# Mutations in a minibinder against a DUF1905 domain-containing protein

The target is a DUF1905 domain-containing protein from the Parcubacteria group.

Target sequence: MKHFKVTGTIKVFQMEAAWFYIDVPLIKVPKTERRGWGSVPIMATVGKTTWRTSIFPMKKDYYFIPLKKSVRKKEDMFEGDIITISYSVAQ
Starting binder sequence: DNSLVERLRRLFDRLSKKYLTEKAAKEYSKEFDIVAEAYKKGKIDDDEFEDAAMYFAFKFYEESQ

Structure prediction before any mutation:
């Protein structure tokens, strides 16, 4: 099982709701079969919390991992924090 | 759970109408249908479906810029 790790700053995407995420550079995206909408399913861990999510594609070879509210509350994470997420491909 | 599908469809429709041309919205609607089908079949859970909604909002915003 291959394990991946990314360190980055928590960003907020503000539209009708505030959505939190961390950028993932292309070299940190697992080379595996993607879902029909381009995402890579992962099991992600930050601190003591593990959750199922995905790496989603953006323009210019950037990707992101969404940071759902329950994870942010459990790990006391806020916009601007520098965090490390470890992850592996889920199926 | 059809209630999540309905809620996310309404969100999708509202955002696509606000940010996209009718043609582009139609194309993204096909992609949304693929995600919703995966959810109905249990291939993705509630949280994964919510994550996909964030992805669509991101894409719509990108196209409006």
């Amino acid at each position: 099982m291959k394990h991946f790790k990314v360190t980055g700053t928590i960003k907020v995407f503000q539209m009708e709701a505030a959505w939190f995420y961390i950028d993932v550079p292309l070299i940190k995206v697992p080379k595996t079969e993607r879902r029909g909408w381009g995402s890579v399913p992962i099991m992600a861990t930050v601190g003591k919390t593990t959750w199922r999510t995905s790496i989603f594609p953006m323009k210019k070879d950037y990707y992101f991992i969404p940071l759902k509210k329950s994870v942010r509350k459990k790990e006391d994470m806020f916009e601007g924090d520098i965090i490390t997420i470890s992850y592996s491909v889920a199926q | 759970d059809n209630s999540l599908v309905e809620r996310l469809r309404r969100l999708f429709d509202r955002l696509s109408k606000k940010y996209l041309t009718e043609k582009a919205a139609k194309e993204y609607s096909k992609e949304f249908d693929i995600v919703a089908e995966a959810y109905k079949k249990g291939k993705i859970d509630d949280d994964e479906f919510e994550d996909a909604a964030m992805y669509f909002a991101f894409k719509f915003y990108e196209e409006s810029q």

Everything below, structures and outcomes alike, was computed rather than measured: a model judged each interface, and binding was never tested in the laboratory.

## Round 1: Asp47Tyr and Phe58Val

Both mutations fell on the binder's third helix. Asp47 formed a salt bridge with the target's Lys68. Phe58 sat among the target's Phe13, Tyr21, Met58 and Phe64, a greasy patch. Together, the changes were predicted to be severely damaging, so the starting design remained the current lead. Tyr47 moved to the target's Arg52 and left Lys68 without its salt bridge, while Val58 kept only Met58 and Phe64. The binder also shifted on the target, which blurs any residue-by-residue reading. Losing a negative charge beside a lysine probably hurt.

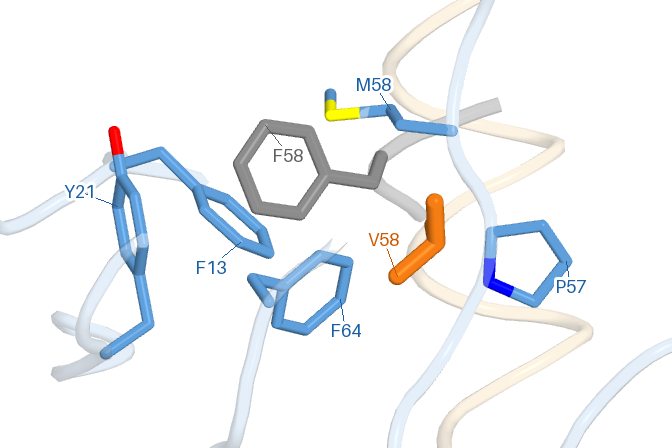
Phe58Val, with the binder's old side chain in gray, the new one in orange, and target residues including Phe13, Tyr21, Met58 and Phe64 in blue. Only one of the repeated predictions is pictured each time, with dashes for its possible hydrogen bonds; some don't hold up in repeat predictions, and the text doesn't count them.

## Round 2: Arg14Tyr and Glu48Leu

Arg14, on the binder's first helix, paired with the target's Glu16. Glu48, on the third, formed salt bridges with the target's Arg35 and Arg52. Tyrosine replaced the first and leucine the second. The pair was predicted to weaken binding greatly, and the lead did not change. The model could not place the new design reliably, so there are no new contacts to compare. Both mutations removed a charge that had faced its opposite, which is a likely reason for the loss.

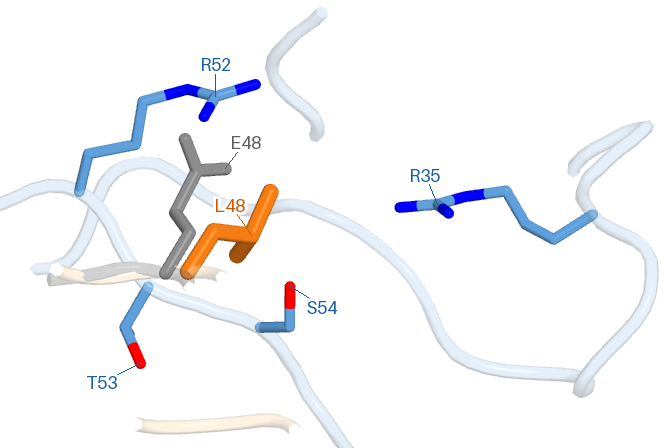
Glu48Leu on the binder, shown with the target's Arg35, Arg52, Thr53 and Ser54.

## Round 3: Ala38Gly and Phe58Val

Ala38, on the binder's second helix, touched the target's Trp37. Phe58 still occupied the patch of Phe13, Tyr21, Met58 and Phe64. This round shortened both side chains, to glycine and valine. The result was predicted to bind worse, and the current lead was kept. Gly38 had no lasting contact with the target, and Val58 reached only Phe13 and Met58. Two smaller side chains probably covered less greasy surface, though their shares of the loss cannot be separated.

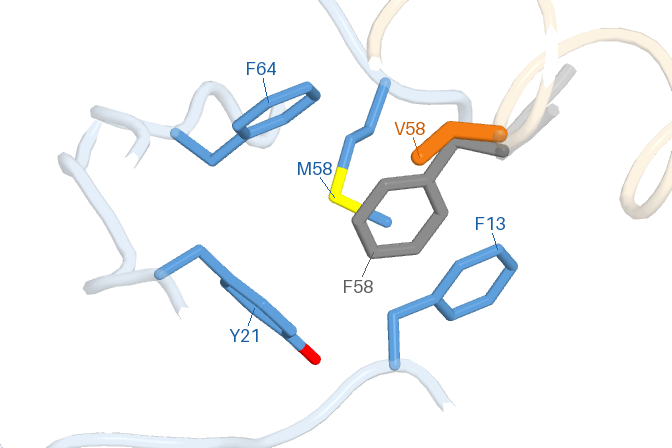
Phe58Val on the binder, shown with the target's Phe13, Tyr21, Met58 and Phe64.

## Round 4: Val35Phe and Phe58Val

Val35, on the second helix, rested against the target's Trp37, and here it became phenylalanine. Phe58, with its four greasy neighbours, again became valine. Binding was predicted to be much worse, so the lead stood. Phe35 still met Trp37, but the binder's Ile44 lost both Arg35 and Trp37. Val58 once more held just Phe13 and Met58. The larger ring at position 35 may have crowded its surroundings, while valine again looked too small for position 58.

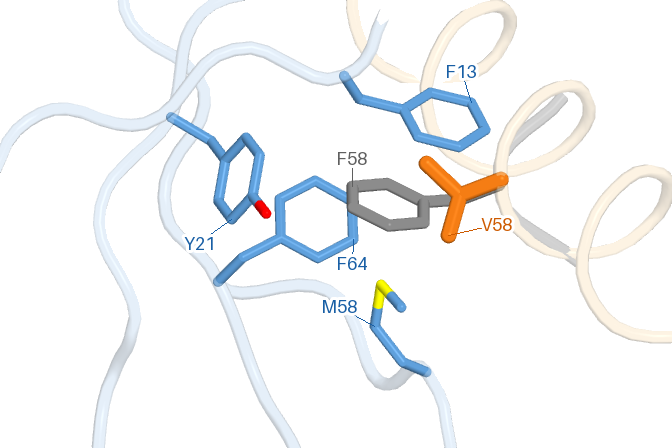
Phe58Val on the binder, shown beside the target's Phe13, Tyr21, Met58 and Phe64.

## Round 5: Asp47Glu and Phe58Tyr

These were two conservative mutations. Asp47, paired with the target's Lys68, became the longer acid glutamate. Phe58 became tyrosine, keeping its ring and adding a hydroxyl. Even so, the pair was predicted to be strongly damaging and was not carried forward. Glu47 kept the salt bridge but lost the closer packing against Lys68. Tyr58 kept Phe13, Tyr21 and Met58 but let go of Phe64. Contacts made by the binder's Ile34, Glu48 and Met54 also thinned. A polar hydroxyl in a greasy patch is one plausible cost.

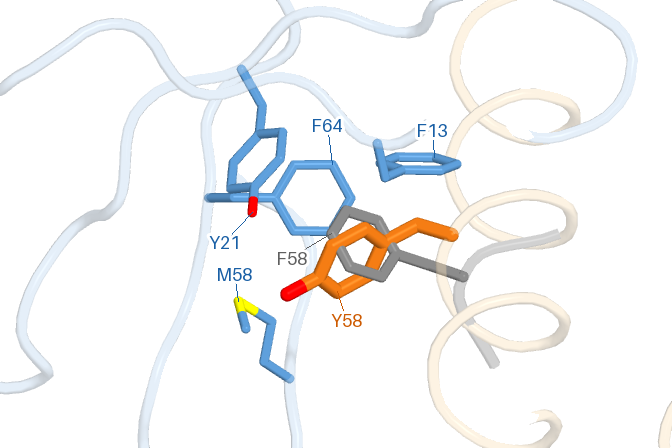
Phe58Tyr on the binder, shown with the target's Phe13, Tyr21, Met58 and Phe64.

## Round 6: Ile34Leu and Lys43Asp

Ile34, on the second helix, lay against the target's Trp37. Lys43, in the loop before the third helix, only grazed the target's Arg35. The mutations introduced leucine and aspartate. This combination was predicted to strengthen binding, and it became the current lead. Leu34 kept Trp37 and added Gly36, while Asp43 stayed at the edge of Arg35. Exchanging a positive charge for a negative one near an arginine is a plausible benefit, but neither mutation was tested alone.

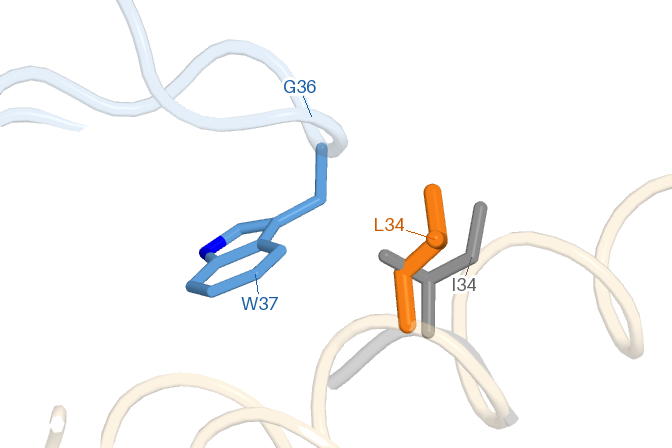
Ile34Leu on the binder, shown with the target's Gly36 and Trp37.

## Round 7: Met54Leu and Glu62Tyr

Met54, on the third helix, touched the target's Trp19, Tyr21, Phe64 and Pro66. Glu62, near the end of that helix, lay over Met58 and Lys59 and hydrogen-bonded to the backbone of Lys59. With leucine and tyrosine in their places, binding was predicted to be far weaker, and the lead was retained. Leu54 held Trp19 and Phe64 and picked up Phe13. Tyr62 still covered Met58 and Lys59 but lost the hydrogen bond. Leu34 also came away from Gly36 and Trp37. Losing an acid beside Lys59 probably contributed.

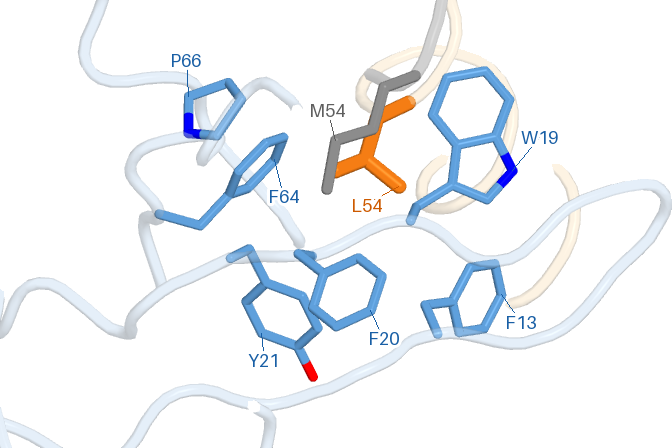
Met54Leu on the binder, shown with the target's Phe13, Trp19, Phe20, Tyr21, Phe64 and Pro66.

## Round 8: Asp51Gly and Glu62Arg

Asp51, on the third helix, hydrogen-bonded to the target's Thr53 and touched Phe56 and Pro66. Glu62 had the same contacts with Met58 and Lys59 as before. Glycine and arginine took over. The model expected a large loss of binding, and the lead was unchanged. Gly51 was left with only faint contact with Phe56 and Pro66. Arg62 still touched Met58, but it brought a positive charge close to the positive Lys59. That repulsion, together with the missing side chain at position 51, offers a reasonable explanation.

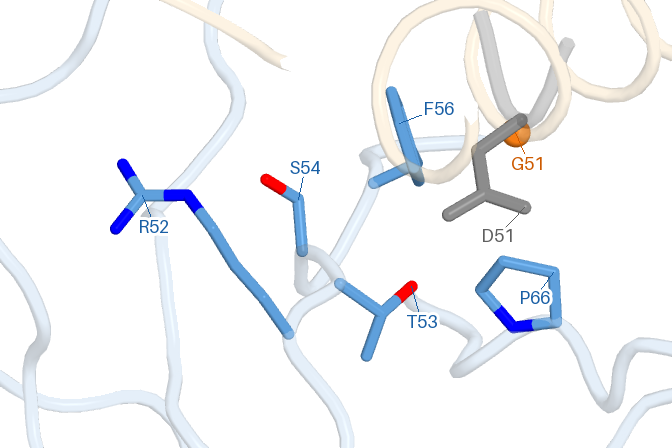
Asp51Gly on the binder, shown with the target's Arg52, Thr53, Ser54, Phe56 and Pro66.

## Round 9: Leu34Glu and Phe58Ile

Leu34, gained in round 6, touched the target's Gly36 and Trp37. Phe58 was still at the patch of Phe13, Tyr21, Met58 and Phe64. One mutation put a charge at position 34, and the other put a branched aliphatic side chain at position 58. The pair was predicted to be highly damaging, so both original residues stayed in the lead. Glu34 kept Trp37 but not Gly36, and Ile58 kept everything except Tyr21. A charged side chain is probably a poor partner for the greasy face of Trp37.

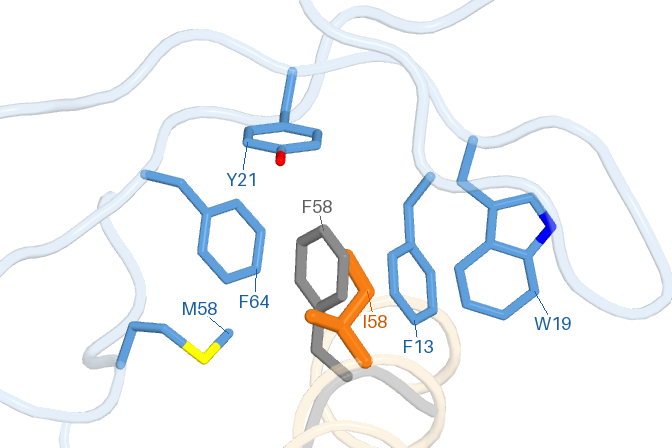
Phe58Ile on the binder, shown with the target's Phe13, Trp19, Tyr21, Met58 and Phe64.

## Round 10: Asp51Glu and Phe58Met

Asp51 hydrogen-bonded to the target's Thr53 and rested against Phe56 and Pro66. Phe58 touched its usual four residues. The replacements were glutamate, a longer acid, and methionine, a flexible greasy side chain. This pair was predicted to be advantageous, and both mutations entered the current lead. Glu51 kept every contact and packed against Thr53 as well, while Met58 held all four of its predecessor's partners. The longer acid may have filled its site better, though the gain belongs to the pair.

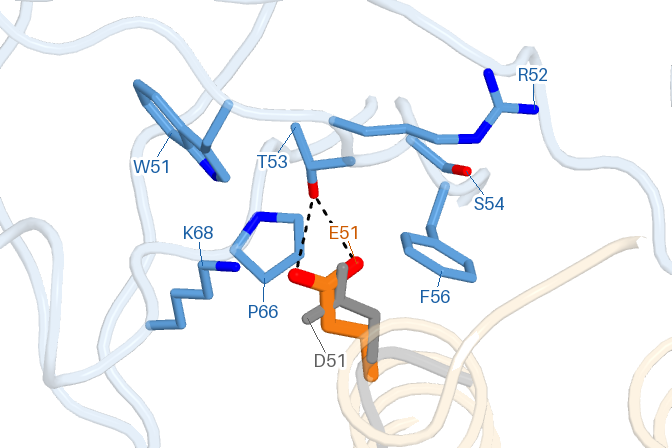
Asp51Glu on the binder, shown with target residues including Arg52, Thr53, Phe56, Pro66 and Lys68.

## Round 11: Leu15Met and Glu51Trp

Leu15, on the first helix, touched the target's Met15. Glu51, newly in the lead, bonded to Thr53 and packed against Thr53, Phe56 and Pro66. Methionine and tryptophan were substituted. Binding was predicted to be far worse, and Leu15 and Glu51 stayed. Met15 on the binder kept its one contact. Trp51 reached Trp19, Phe56 and Pro66 but lost Thr53 altogether, and Glu31 and Leu34 drew away from Trp37. Trading a compact acid for a large ring system probably did not suit the spot beside Thr53.

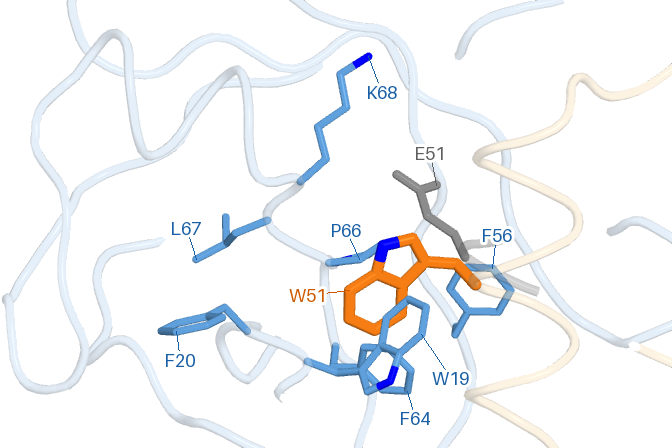
Glu51Trp on the binder, shown with target residues including Trp19, Phe56, Phe64, Pro66 and Lys68.

## Round 12: Ala24Gln and Met54Gln

Ala24, on the second helix, had no lasting contact with the target. Met54, on the third, touched Trp19, Tyr21, Phe64 and Pro66. Both became glutamine. The double mutant was predicted to bind better and became the current lead. Gln24 remained clear of the target. Gln54 gave up Tyr21 and Pro66 but kept Trp19 and Phe64, and its side chain gained a hydrogen bond to the backbone of Phe20. That polar contact may have repaid the lost greasy ones, although Gln24 was never tested separately.

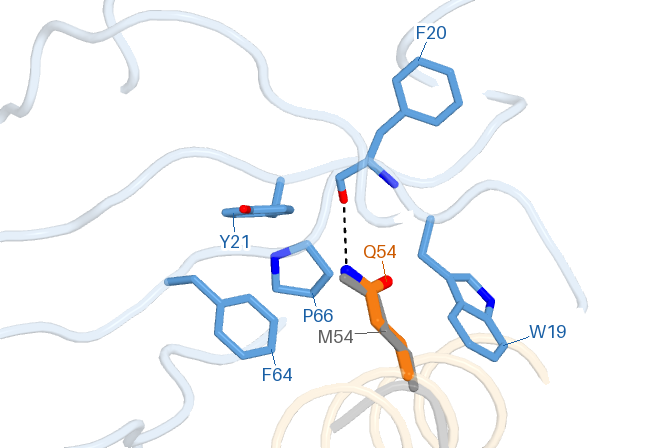
Met54Gln on the binder, shown with the target's Trp19, Phe20, Tyr21, Phe64 and Pro66.

## Round 13: Val35Leu and Met58Ile

Val35 lay against the target's Trp37. Met58 on the binder touched Phe13, Tyr21, Met58 and Phe64. The mutations to leucine and isoleucine kept both positions greasy. Nevertheless, the pair was predicted to weaken binding sharply, and the lead held. Leu35 kept Trp37, but Glu31 and Leu34 lost it, and Asp47 no longer packed against Lys68. Ile58 gained Trp19 while losing Tyr21 and Phe64. Its shorter, branched side chain probably could not span the patch as methionine did.

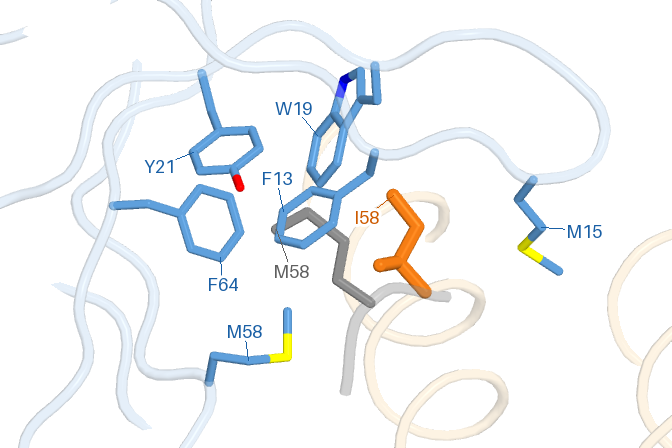
Met58Ile on the binder, shown with the target's Phe13, Met15, Trp19, Tyr21, Met58 and Phe64.

## Round 14: Glu48Arg and Glu51Gln

Glu48 formed a salt bridge with the target's Arg52, and Glu51 bonded to Thr53 while touching Phe56 and Pro66. Arginine reversed the charge at position 48, and glutamine removed it at position 51. The design was predicted to be worse, so both glutamates stayed. Gln51 preserved all of its predecessor's contacts. Arg48 still lay against Arg52 but now put like charge near both Arg35 and Arg52. Repulsion there is the likelier cause, though the round did not isolate it.

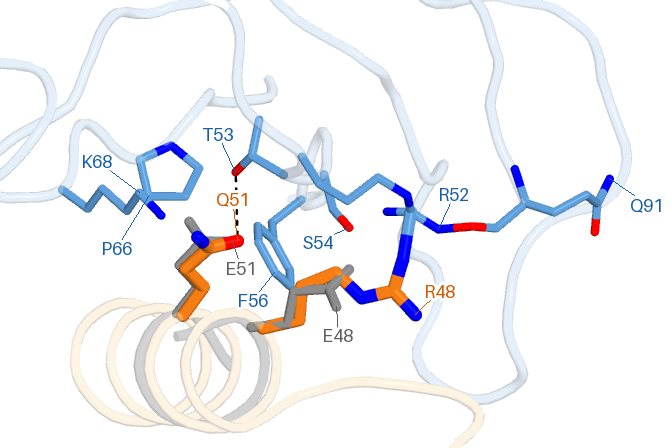
Glu48Arg and Glu51Gln on the binder, shown with target residues including Arg52, Thr53, Phe56, Pro66 and Lys68.

## Round 15: Ile44Leu and Lys59Met

Ile44, in the loop before the third helix, skimmed the target's Arg35. Lys59, on the helix, was in marginal contact with Pro57, Met58 and Lys59. Leucine and methionine took their places. The prediction was a large loss of binding, and the lead was not replaced. Leu44 gained Trp37, and Met59 stayed marginal. Elsewhere, Gln54 lost both its hydrogen bond to Phe20 and its contact with Phe64. The contacts do not show why these two changes would have caused that.

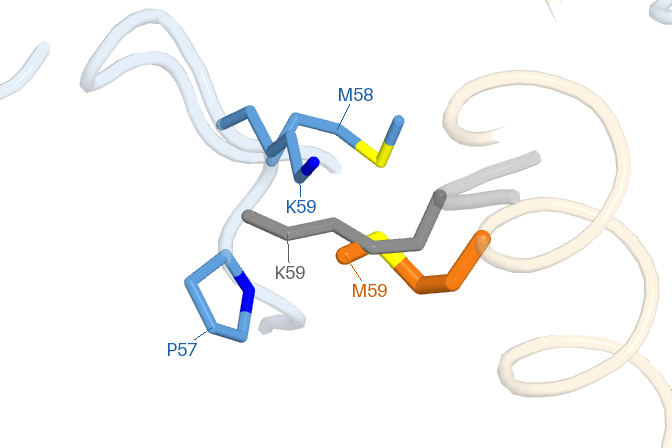
Lys59Met on the binder, shown with the target's Pro57, Met58 and Lys59.

## Round 16: Ile44Tyr and Glu62Asp

Ile44 still made slight contact with Arg35. Glu62 covered Met58 and Lys59, and hydrogen-bonded to the Lys59 backbone and to Tyr62. The new residues were tyrosine and aspartate. Together they were predicted to be very damaging, and the lead survived. Tyr44 gained firmer contact with Arg35 and a hydrogen bond to the backbone of Gly36. Asp62 kept its grip on Lys59 but lost Tyr62. Leu34 and Ala38 both lost Trp37. The shorter acid may simply have fallen short of Tyr62, but that seems too small to explain the whole drop.

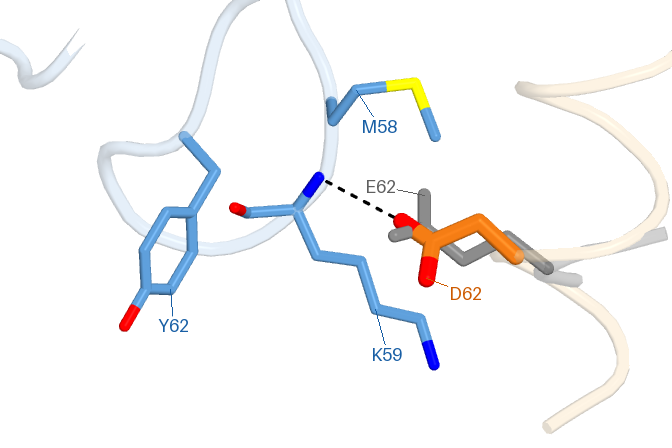
Glu62Asp on the binder, shown with the target's Met58, Lys59 and Tyr62.

## Round 17: Asp47Asn and Tyr61Phe

Asp47 held its salt bridge with Lys68, and Tyr61, late in the third helix, touched Phe13 and Met15. Asparagine removed the charge at position 47, and phenylalanine removed the hydroxyl at position 61. The pair was predicted to bind worse, and neither mutation was adopted. Asn47 made only light contact with Arg52 and Lys68, whereas Phe61 kept both partners. The missing charge opposite Lys68 is the more visible loss.

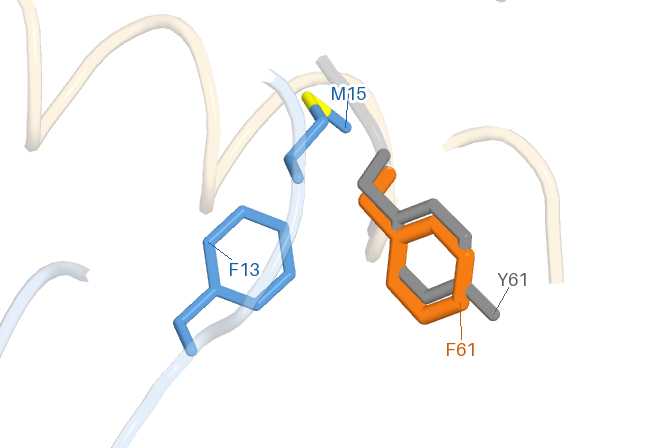
Tyr61Phe on the binder, shown with the target's Phe13 and Met15.

## The best design

The lead from round 12 was the overall best, and it was predicted to bind far better than the starting design. It carried Ala24Gln, Ile34Leu, Lys43Asp, Asp51Glu, Met54Gln and Phe58Met.

Final binder sequence: DNSLVERLRRLFDRLSKKYLTEKQAKEYSKEFDLVAEAYKKGDIDDDEFEEAAQYFAMKFYEESQ

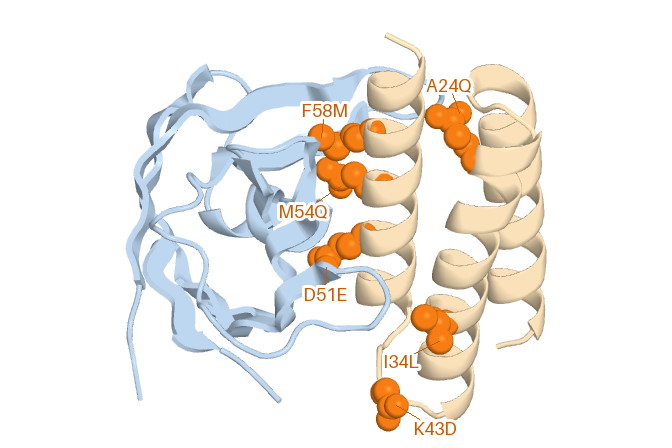
The whole final complex, with the target in pale blue, the binder in pale orange, and the side chains that differ from the start as orange spheres.

## What this target wants from a binder

The predictions favor a third helix that mixes greasy and acidic side chains. Position 58 faces Phe13, Tyr21, Met58 and Phe64. There, methionine kept the whole patch, while valine, isoleucine and tyrosine each lost part of it and appeared only in losing pairs. At position 54, glutamine did well with its bond to the Phe20 backbone, and leucine came in a losing pair.

Acids suit the target's basic residues: aspartate at 47 for Lys68, glutamate at 48 for Arg52, and glutamate at 62 for Lys59. Neutral or positive replacements at these sites always came with a loss. So did swapping one acid for the other at 47 or 62, so length may matter too. At position 51, glutamate is favored beside Thr53; glycine and tryptophan lost that hydrogen bond, while glutamine kept it in a pair that still did worse.

On the second helix, Trp37 calls for modest greasy side chains: leucine at 34, valine at 35 and alanine at 38. A charge at 34, or a larger residue at 35, is best avoided. On the first helix, an arginine at 14 matches Glu16.

Because every round changed two residues, these are leanings rather than proofs, and single mutations would be the natural way to test them.